How can a small helical protein grip a surface where oily side chains lie among hydroxyl and amide groups? Covering the first sheds water favorably, while burying the second can cost hydrogen bonds. This is the problem posed by a largely helical site on a bacterial anti-sigma factor antagonist, which a 75-residue minibinder meets with two helices. All structures and binding effects described here are computed, and none has been measured.

Target sequence: MAQVNRRTVGDVSIVALTGNITIGVGDVVLRGAVQDELNDGSTKILLDLKNVTTIDSSGIGELVSAYTTATNRGAKLKLVNLPPKIHDILAITQLITVFDVYDTEDEAVKSFA

Starting binder: SDEEREERKREIRKRIAKLFDEFKEAMSQVFELLEKMKKTSSGKKLEEYKKRIEELRKKIMELLAEILRLARMLN

Predicted complex (target, then binder):
């Protein structure tokens, strides 16, 4: 199961993901949420992964796709609250260097300024 | 022409999609190797799996670099 909650802090759009970001449902939910933010004109997008319980190769692919789409449209997409398992996967593959990752929402929001 | 420009963009999107398929396959292999590492106590096998992950890391970064290059060509 995958859910998304969207909110705003200042001019930063926060997309909080919950559950399984995996092939079939969670990857589609992530793609749709980011697309909706970009279509709404958001240029500062923060993905909150605190409540993500699992991720597979499709979920990682969608994270990268979300980053590339946002970048191509002149927006910035950043990550916050990476669960240890997701952090380790991104670190071992060097994908961690592609994303701007923060330990707290406050730090992440301030980074867009 | 407008038709030629849209056809080129369509070809670029198709190439990007194929690269993402390869990216996901490479990531799937990383997940598999990580599971194998949890199940072995052999230092020799652990070193083999780490080496294969390092090779996949390089391929993943090469695939991402090409995806980003092609994405910039779409505007």
């Amino acid at each position: 199961m995958a859910q998304v909650n969207r909110r705003t802090v200042g001019d930063v759009s926060i997309v909080a993901l919950t559950g399984n970001i995996t092939i079939g449902v969670g990857d589609v939910v992530l793609r749709g949420a980011v697309q909706d933010e970009l279509n709404d004109g958001s240029t500062k997008i923060l993905l909150d992964l605190k409540n993500v319980t699992t991720i597979d190769s499709s979920g990682i692919g969608e994270l990268v796709s979300a980053y590339t789409t946002a970048t191509n449209r002149g927006a910035k997409l950043k990550l916050v609250n990476l669960p240890p398992k997701i952090h380790d996967i991104l670190a071992i593959t060097q994908l961690i260097t592609v994303f701007d990752v923060y330990d707290t929402e406050d730090e992440a929001v301030k980074s867009f300024a | 022409s407008d038709e030629e420009r849209e056809e080129r963009k369509r070809e670029i999107r198709k190439r990007i999609a194929k690269l993402f398929d390869e990216f996901k396959e490479a990531m799937s292999q990383v997940f598999e190797l990580l599971e194998k590492m949890k199940k072995t106590s052999s230092g020799k096998k652990l070193e083999e799996y780490k080496k294969r992950i390092e090779e996949l890391r390089k391929k993943i970064m090469e695939l991402l670099a090409e995806i980003l290059r092609l994405a910039r060509m779409l505007n």

Each variant is built on and compared with the best design so far, called the parent.

## Variant 1: Met61Leu

Met61Leu lowers predicted affinity. On binder helix 2, leucine still meets target Gln94, but binder Arg57 loses its hydrogen bond to that residue. A branched side chain may fit this target loop less easily than flexible methionine.

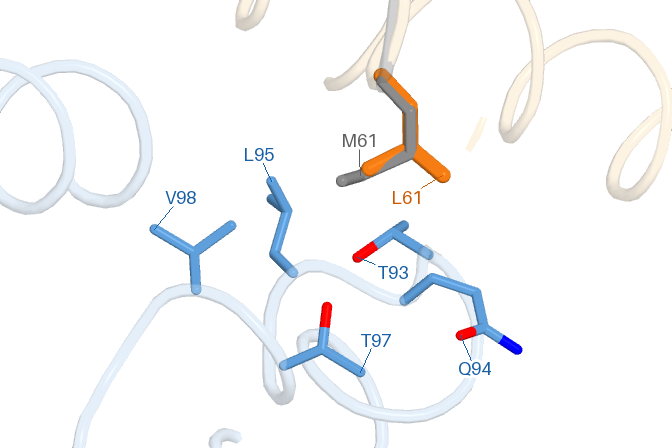
Met61Leu, with the old side chain gray, the new one orange, and target residues including Gln94 and Leu95 blue. Each close-up shows one of several predicted models, with close polar atoms joined by dashes; some don't hold up in repeat predictions, and the text doesn't count them.

## Variant 2: Met27Asp

With Met27Asp, predicted binding is weaker. Methionine on helix 1 lies against target Ser57, Ile60 and Thr93, whereas aspartate hydrogen-bonds to target Thr68 in a different binding pose. The cost of burying a carboxylate probably disfavors the original arrangement.

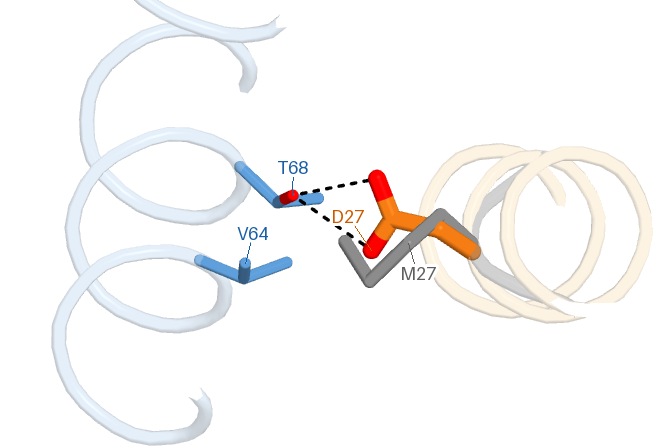
Met27Asp near target Val64 and Thr68, with the old binder laid onto the new pose.

## Variant 3: Phe20Asn

Phe20Asn brings a large predicted loss. The helix 1 ring covers target Val64 and Ser65, and without it the binder cannot be placed reliably. Small, polar asparagine is presumably a poor cover for the valine.

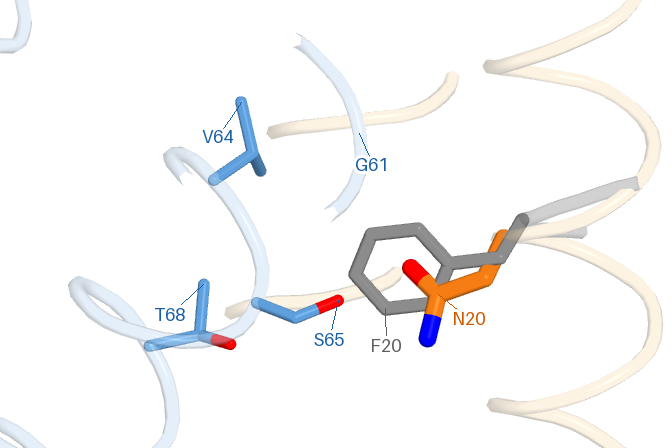
Phe20Asn beside target Val64 and Ser65.

## Variant 4: Leu68Phe

Leu68Phe raises predicted affinity. Leucine, late in helix 2, reaches only target Thr68, while phenylalanine also reaches Tyr67 and Val98. Binder Met61 adds contact with target Leu95 as well. Broader nonpolar coverage plausibly explains the gain, and this variant becomes the parent.

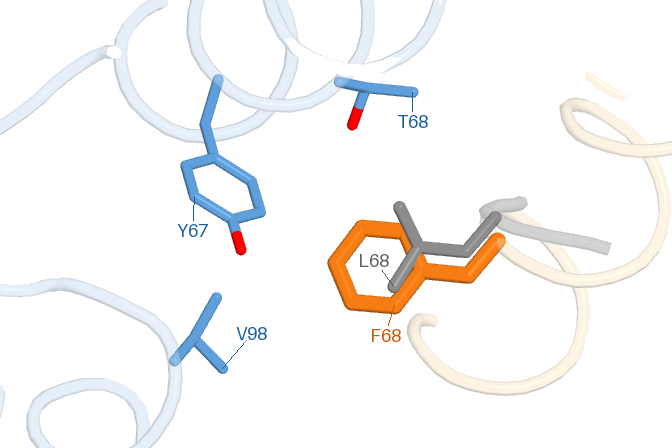
Leu68Phe among target Tyr67, Thr68 and Val98.

## Variant 5: Phe23Tyr + Ile60Arg

Phe23Tyr + Ile60Arg is expected to hurt greatly. In the parent, binder Phe23 rests against target Ile60, Gly61, Val64 and Leu95, and binder Ile60 against target Thr93 and Leu95. The variant has no dependable pose. Either a hydroxyl or a charge could disrupt this mostly nonpolar patch, and their effects cannot be separated.

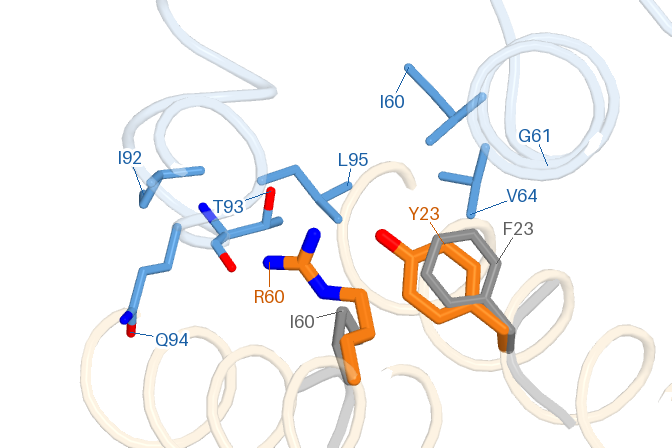
Phe23Tyr + Ile60Arg laid onto the parent's pose, near target Ile60, Val64, Thr93 and Leu95.

## Variant 6: Met27Val + Ile67Asn

The modelled interaction gets much weaker with Met27Val + Ile67Asn. Valine keeps target Ser57 and Ile60 but falls short of Thr93 and Leu95, and binder Arg57 shifts its hydrogen bond from target Gln94 to the Ile92 backbone. Binder position 67 only grazes target Thr68 in either form, though asparagine could destabilize helix 2, so both changes may contribute.

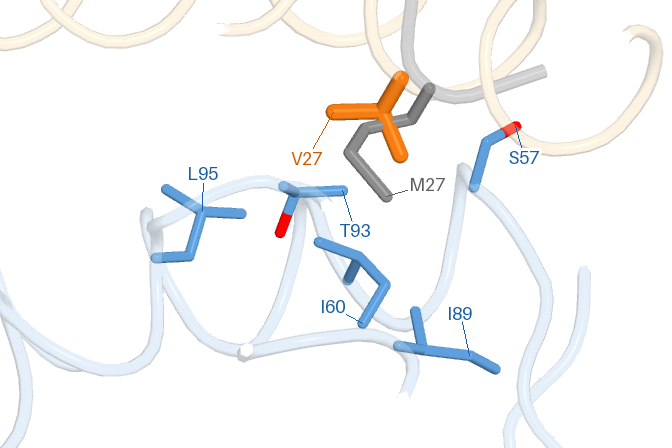
Met27Val near target Ser57, Ile60, Thr93 and Leu95.

## Variant 7: Glu62Ala

Glu62Ala leaves predicted affinity about the same. Neither side chain at this helix 2 position holds a lasting contact with the target, which suggests that the charge is dispensable. The parent keeps glutamate.

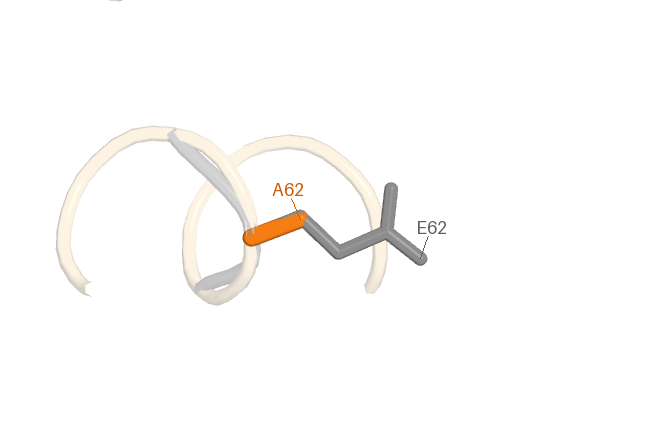
Glu62Ala, with no target residue close enough to be drawn.

## Variant 8: Phe23Met

Predicted binding is far weaker with Phe23Met, and no reliable pose emerges. Target Gly61 has no side chain, leaving room for a flat ring among target Ile60, Val64 and Leu95. Methionine is also nonpolar, but apparently lacks the shape or rigidity needed there.

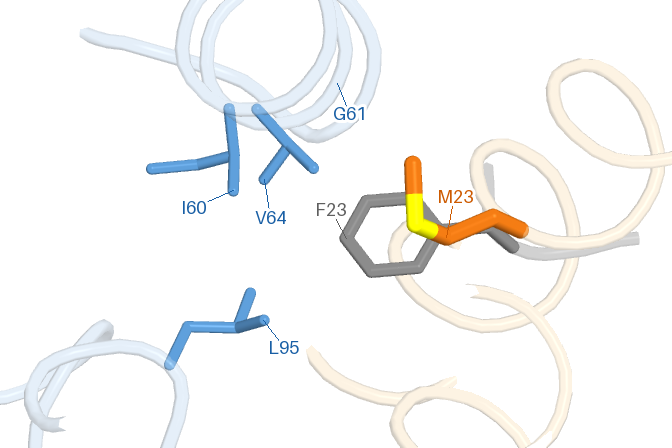
Phe23Met among target Ile60, Gly61, Val64 and Leu95.

## Variant 9: Ser28Glu

Ser28Glu makes little difference to the modelled interaction. Serine on helix 1 only brushes target Ser57, while glutamate lies against it and forms a hydrogen bond. That bond may merely repay the cost of displacing water. The change is not kept.

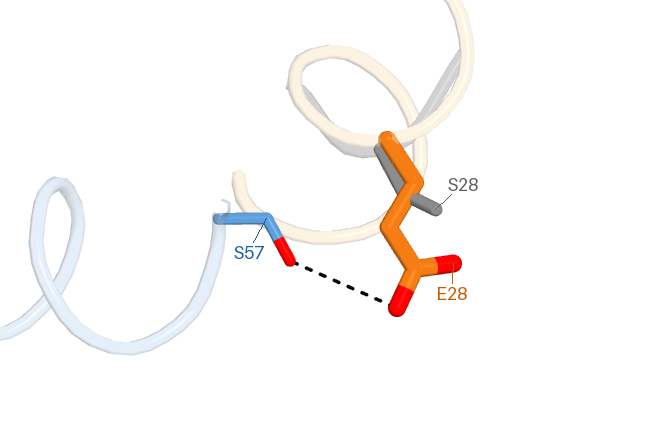
Ser28Glu beside target Ser57.

## Variant 10: Met61Thr

Met61Thr gives a predicted loss. Methionine reaches target Gln94 and Leu95, whereas threonine makes no persistent contact and is probably too short. A new contact between binder Leu64 and target Val64 does not appear to compensate.

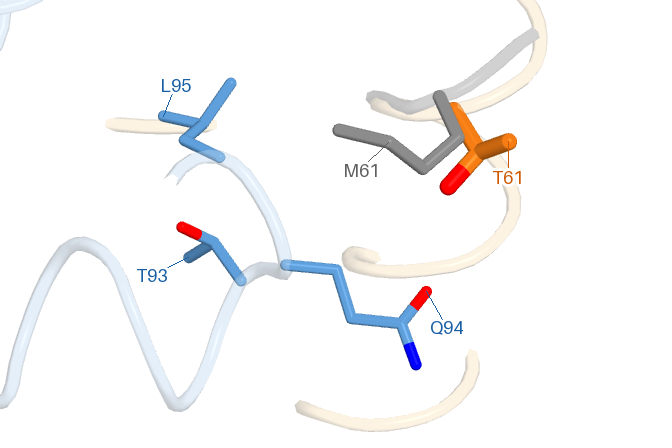
Met61Thr near target Thr93, Gln94 and Leu95.

## Variant 11: Phe31Leu + Arg57Gln

Predicted affinity is lower for Phe31Leu + Arg57Gln. The helix 1 ring spans target Ile55, Asp56, Ser57, Ile60 and Ile89, of which leucine retains only Asp56 and Ile89. On helix 2, glutamine stays against target Thr93 and Gln94 but lacks arginine's hydrogen bond to Gln94. Either loss could account for the result.

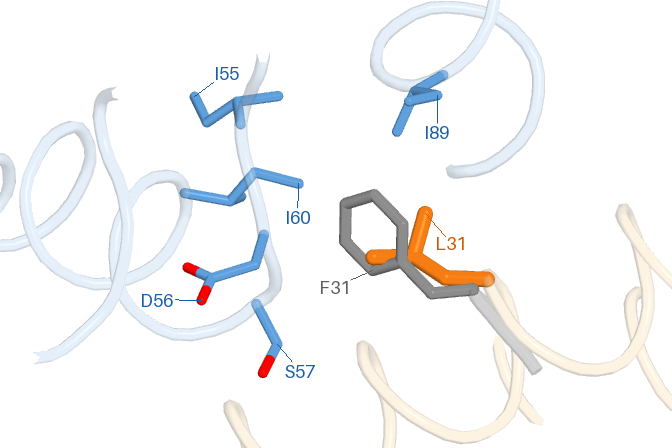
Phe31Leu among target Ile55, Asp56, Ser57, Ile60 and Ile89.

## Variant 12: Phe23Trp

Phe23Trp sharply weakens predicted binding. Tryptophan meets target Ile60, Gly61, Val64 and Leu95 just as phenylalanine does, so the contacts alone do not explain the loss. The larger ring may fit only with strain.

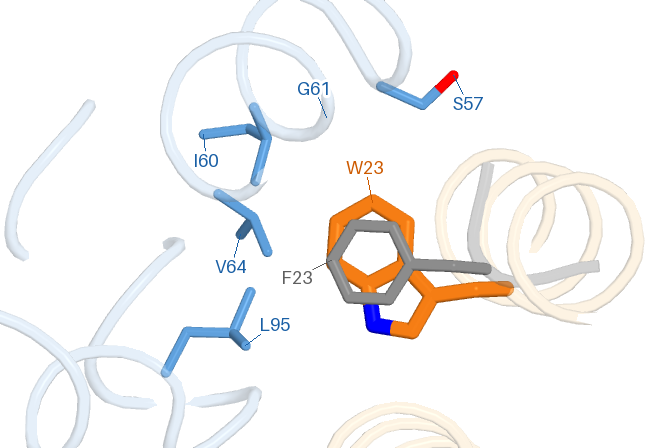
Phe23Trp among target Ile60, Gly61, Val64 and Leu95.

## Variant 13: Arg57Asn

A large predicted loss follows Arg57Asn. Asparagine still touches target Thr93 but gives up Gln94, hydrogen-bonding to the target Ile92 backbone instead. Binder Leu34 gains contact with Ile92, but binder Ile53 loses it, and binder Val30 and Ile60 leave Thr93. The shorter side chain seems to disturb packing around it.

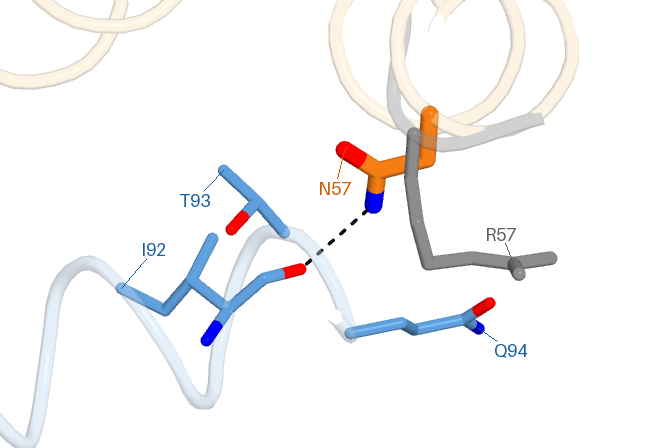
Arg57Asn near target Ile92, Thr93 and Gln94.

## Variant 14: Lys24Ser

Lys24Ser is expected to hurt. Lysine on helix 1 lies against target Ser58, while serine only skims target Ser57. The lysine has no salt bridge to the target in this parent, so its long carbon chain may be what matters.

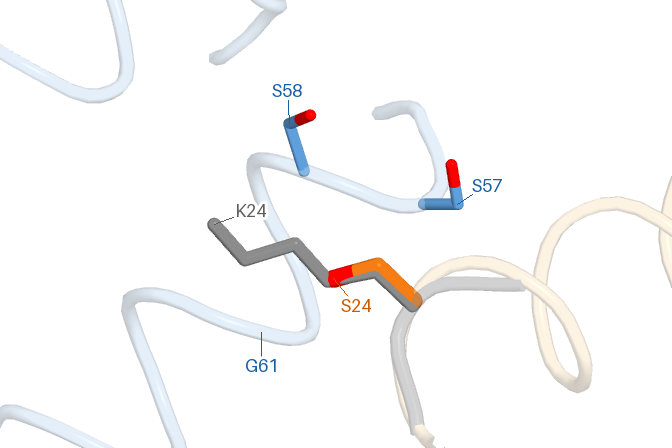
Lys24Ser near target Ser57, Ser58 and Gly61.

## Variant 15: Met27Phe

Met27Phe weakens the modelled interaction. The ring keeps target Ile60, Thr93 and Leu95 and trades Ser57 for Ile89, but binder Ile60 and Met61 both lose target Leu95. A rigid ring may crowd neighbors that methionine accommodates.

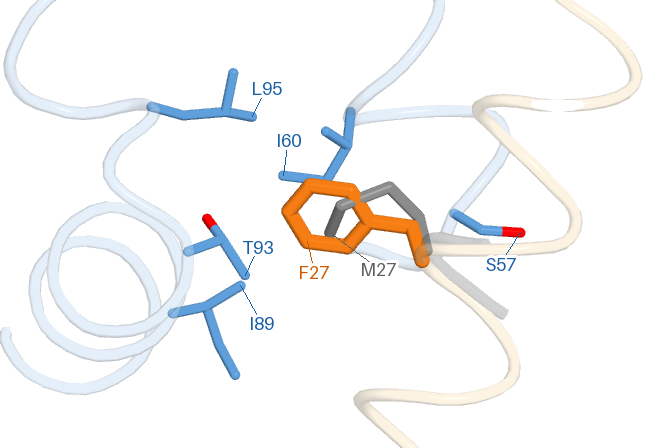
Met27Phe among target Ser57, Ile60, Ile89, Thr93 and Leu95.

## Variant 16: Phe23Val + Ile53Met

Predicted affinity is far lower with Phe23Val + Ile53Met, and the binder's placement becomes uncertain. Valine probably cannot fill the ring's space over target Gly61, in line with the other replacements of Phe23. However, Ile53 on binder helix 2 touches target Ile92 in the parent, and its replacement may also matter.

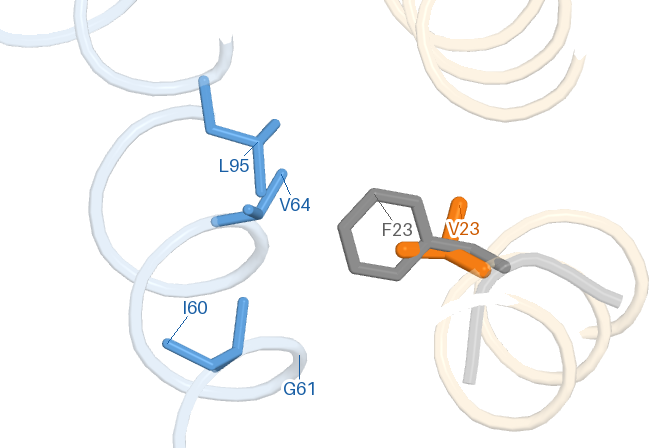
Phe23Val near target Ile60, Gly61, Val64 and Leu95.

## Variant 17: Met61Tyr + Phe68Tyr

Met61Tyr + Phe68Tyr produces a large predicted loss. Binder Tyr61 gives up methionine's contacts with target Gln94 and Leu95, while binder Tyr68 keeps target Tyr67 and Thr68 but loses Val98. An ill-fitting ring at 61, an unwelcome hydroxyl at 68, or both could be responsible.

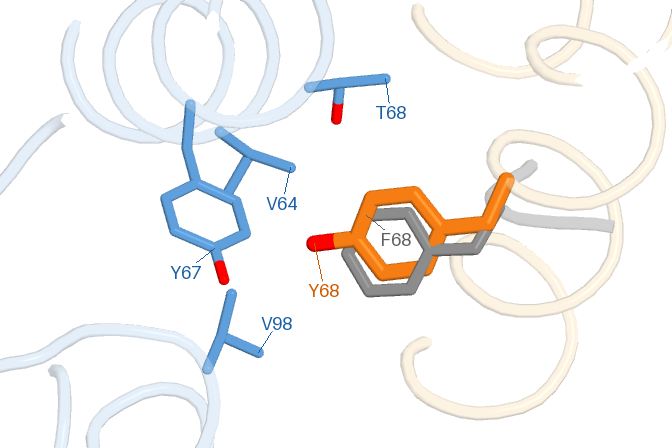
Phe68Tyr near target Tyr67, Thr68 and Val98.

## Variant 18: Arg15Ala + Phe68Met

Predicted binding is stronger with Arg15Ala + Phe68Met. Position 15 on helix 1 has no lasting target contact in either form, and methionine only grazes target Tyr67 and Thr68 while losing Val98, so local contacts do not explain the gain. Elsewhere, binder Lys24 gains a salt bridge to target Glu62, though it also nears the like charge of target Arg31. Neither change can be credited alone, and both pass into the new parent.

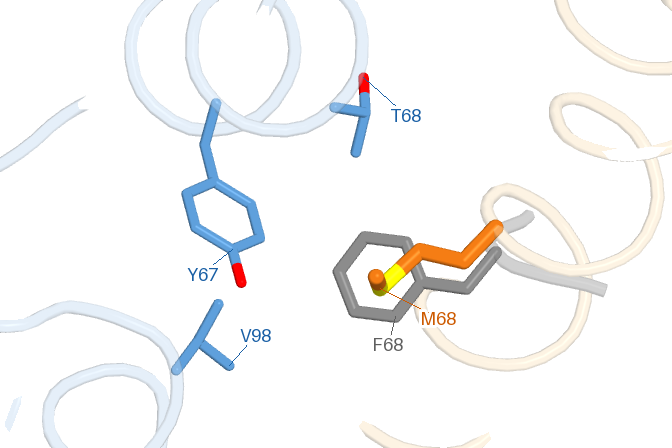
Phe68Met near target Tyr67, Thr68 and Val98.

## Variant 19: Leu64Val

Leu64Val yields a predicted gain. Leucine on helix 2 rests against target Val98, whereas valine lightly touches target Val64, Leu95 and Val98. Binder Met61 regains target Leu95 and binder Ser28 hydrogen-bonds to target Ser57, while binder Lys24 leaves target Arg31, Gly61 and Glu62. The smaller side chain may let the helices settle more closely, and it is kept.

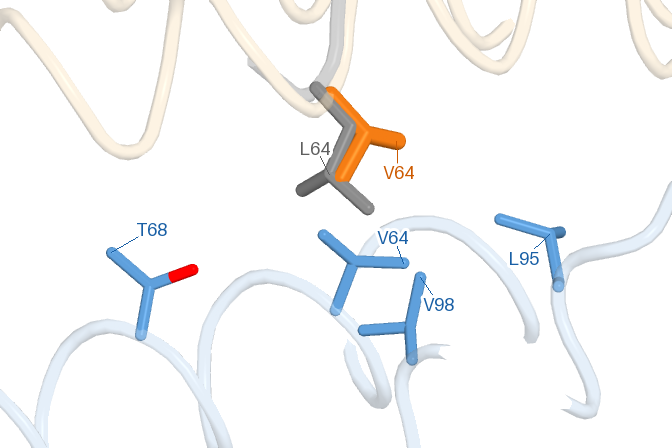
Leu64Val among target Val64, Thr68, Leu95 and Val98.

## The resulting design

Variant 19 is the best design overall. It differs from the start by Arg15Ala + Leu64Val + Leu68Met, and its predicted binding is far stronger.

Final binder: SDEEREERKREIRKAIAKLFDEFKEAMSQVFELLEKMKKTSSGKKLEEYKKRIEELRKKIMELVAEIMRLARMLN

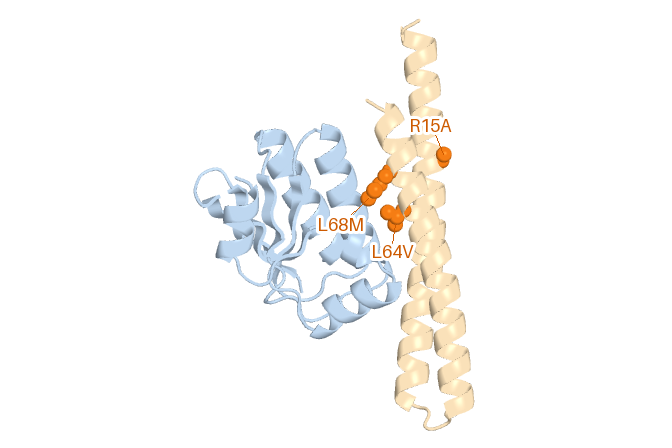
The final complex, with the target pale blue, the binder pale orange, and side chains that differ from the start as orange spheres.

## What the target wants

On binder helix 1, the predictions favor a nonpolar ridge of Phe20, Phe23, Met27 and Phe31, covering the target from Val64 to Ile55 and Ile89. Shape appears to matter as much as hydrophobicity. Position 23 prefers phenylalanine to both methionine and tryptophan, and position 27 prefers flexible methionine to a charge or a ring. Alongside the ridge, long lysine does better than serine at 24.

On helix 2, they favor Arg57 for its hydrogen bond to target Gln94 and unbranched Met61 for its reach, with binder Ile53 and Ile60 covering target Ile92, Thr93 and Leu95. Compact valine suits binder position 64. At 68, phenylalanine improves on leucine, while methionine is supported only in company with Ala15.

The predictions argue against putting polar groups into the ridge, shortening the side chains that reach target Gln94, or assuming that an added contact or hydrogen bond must strengthen binding.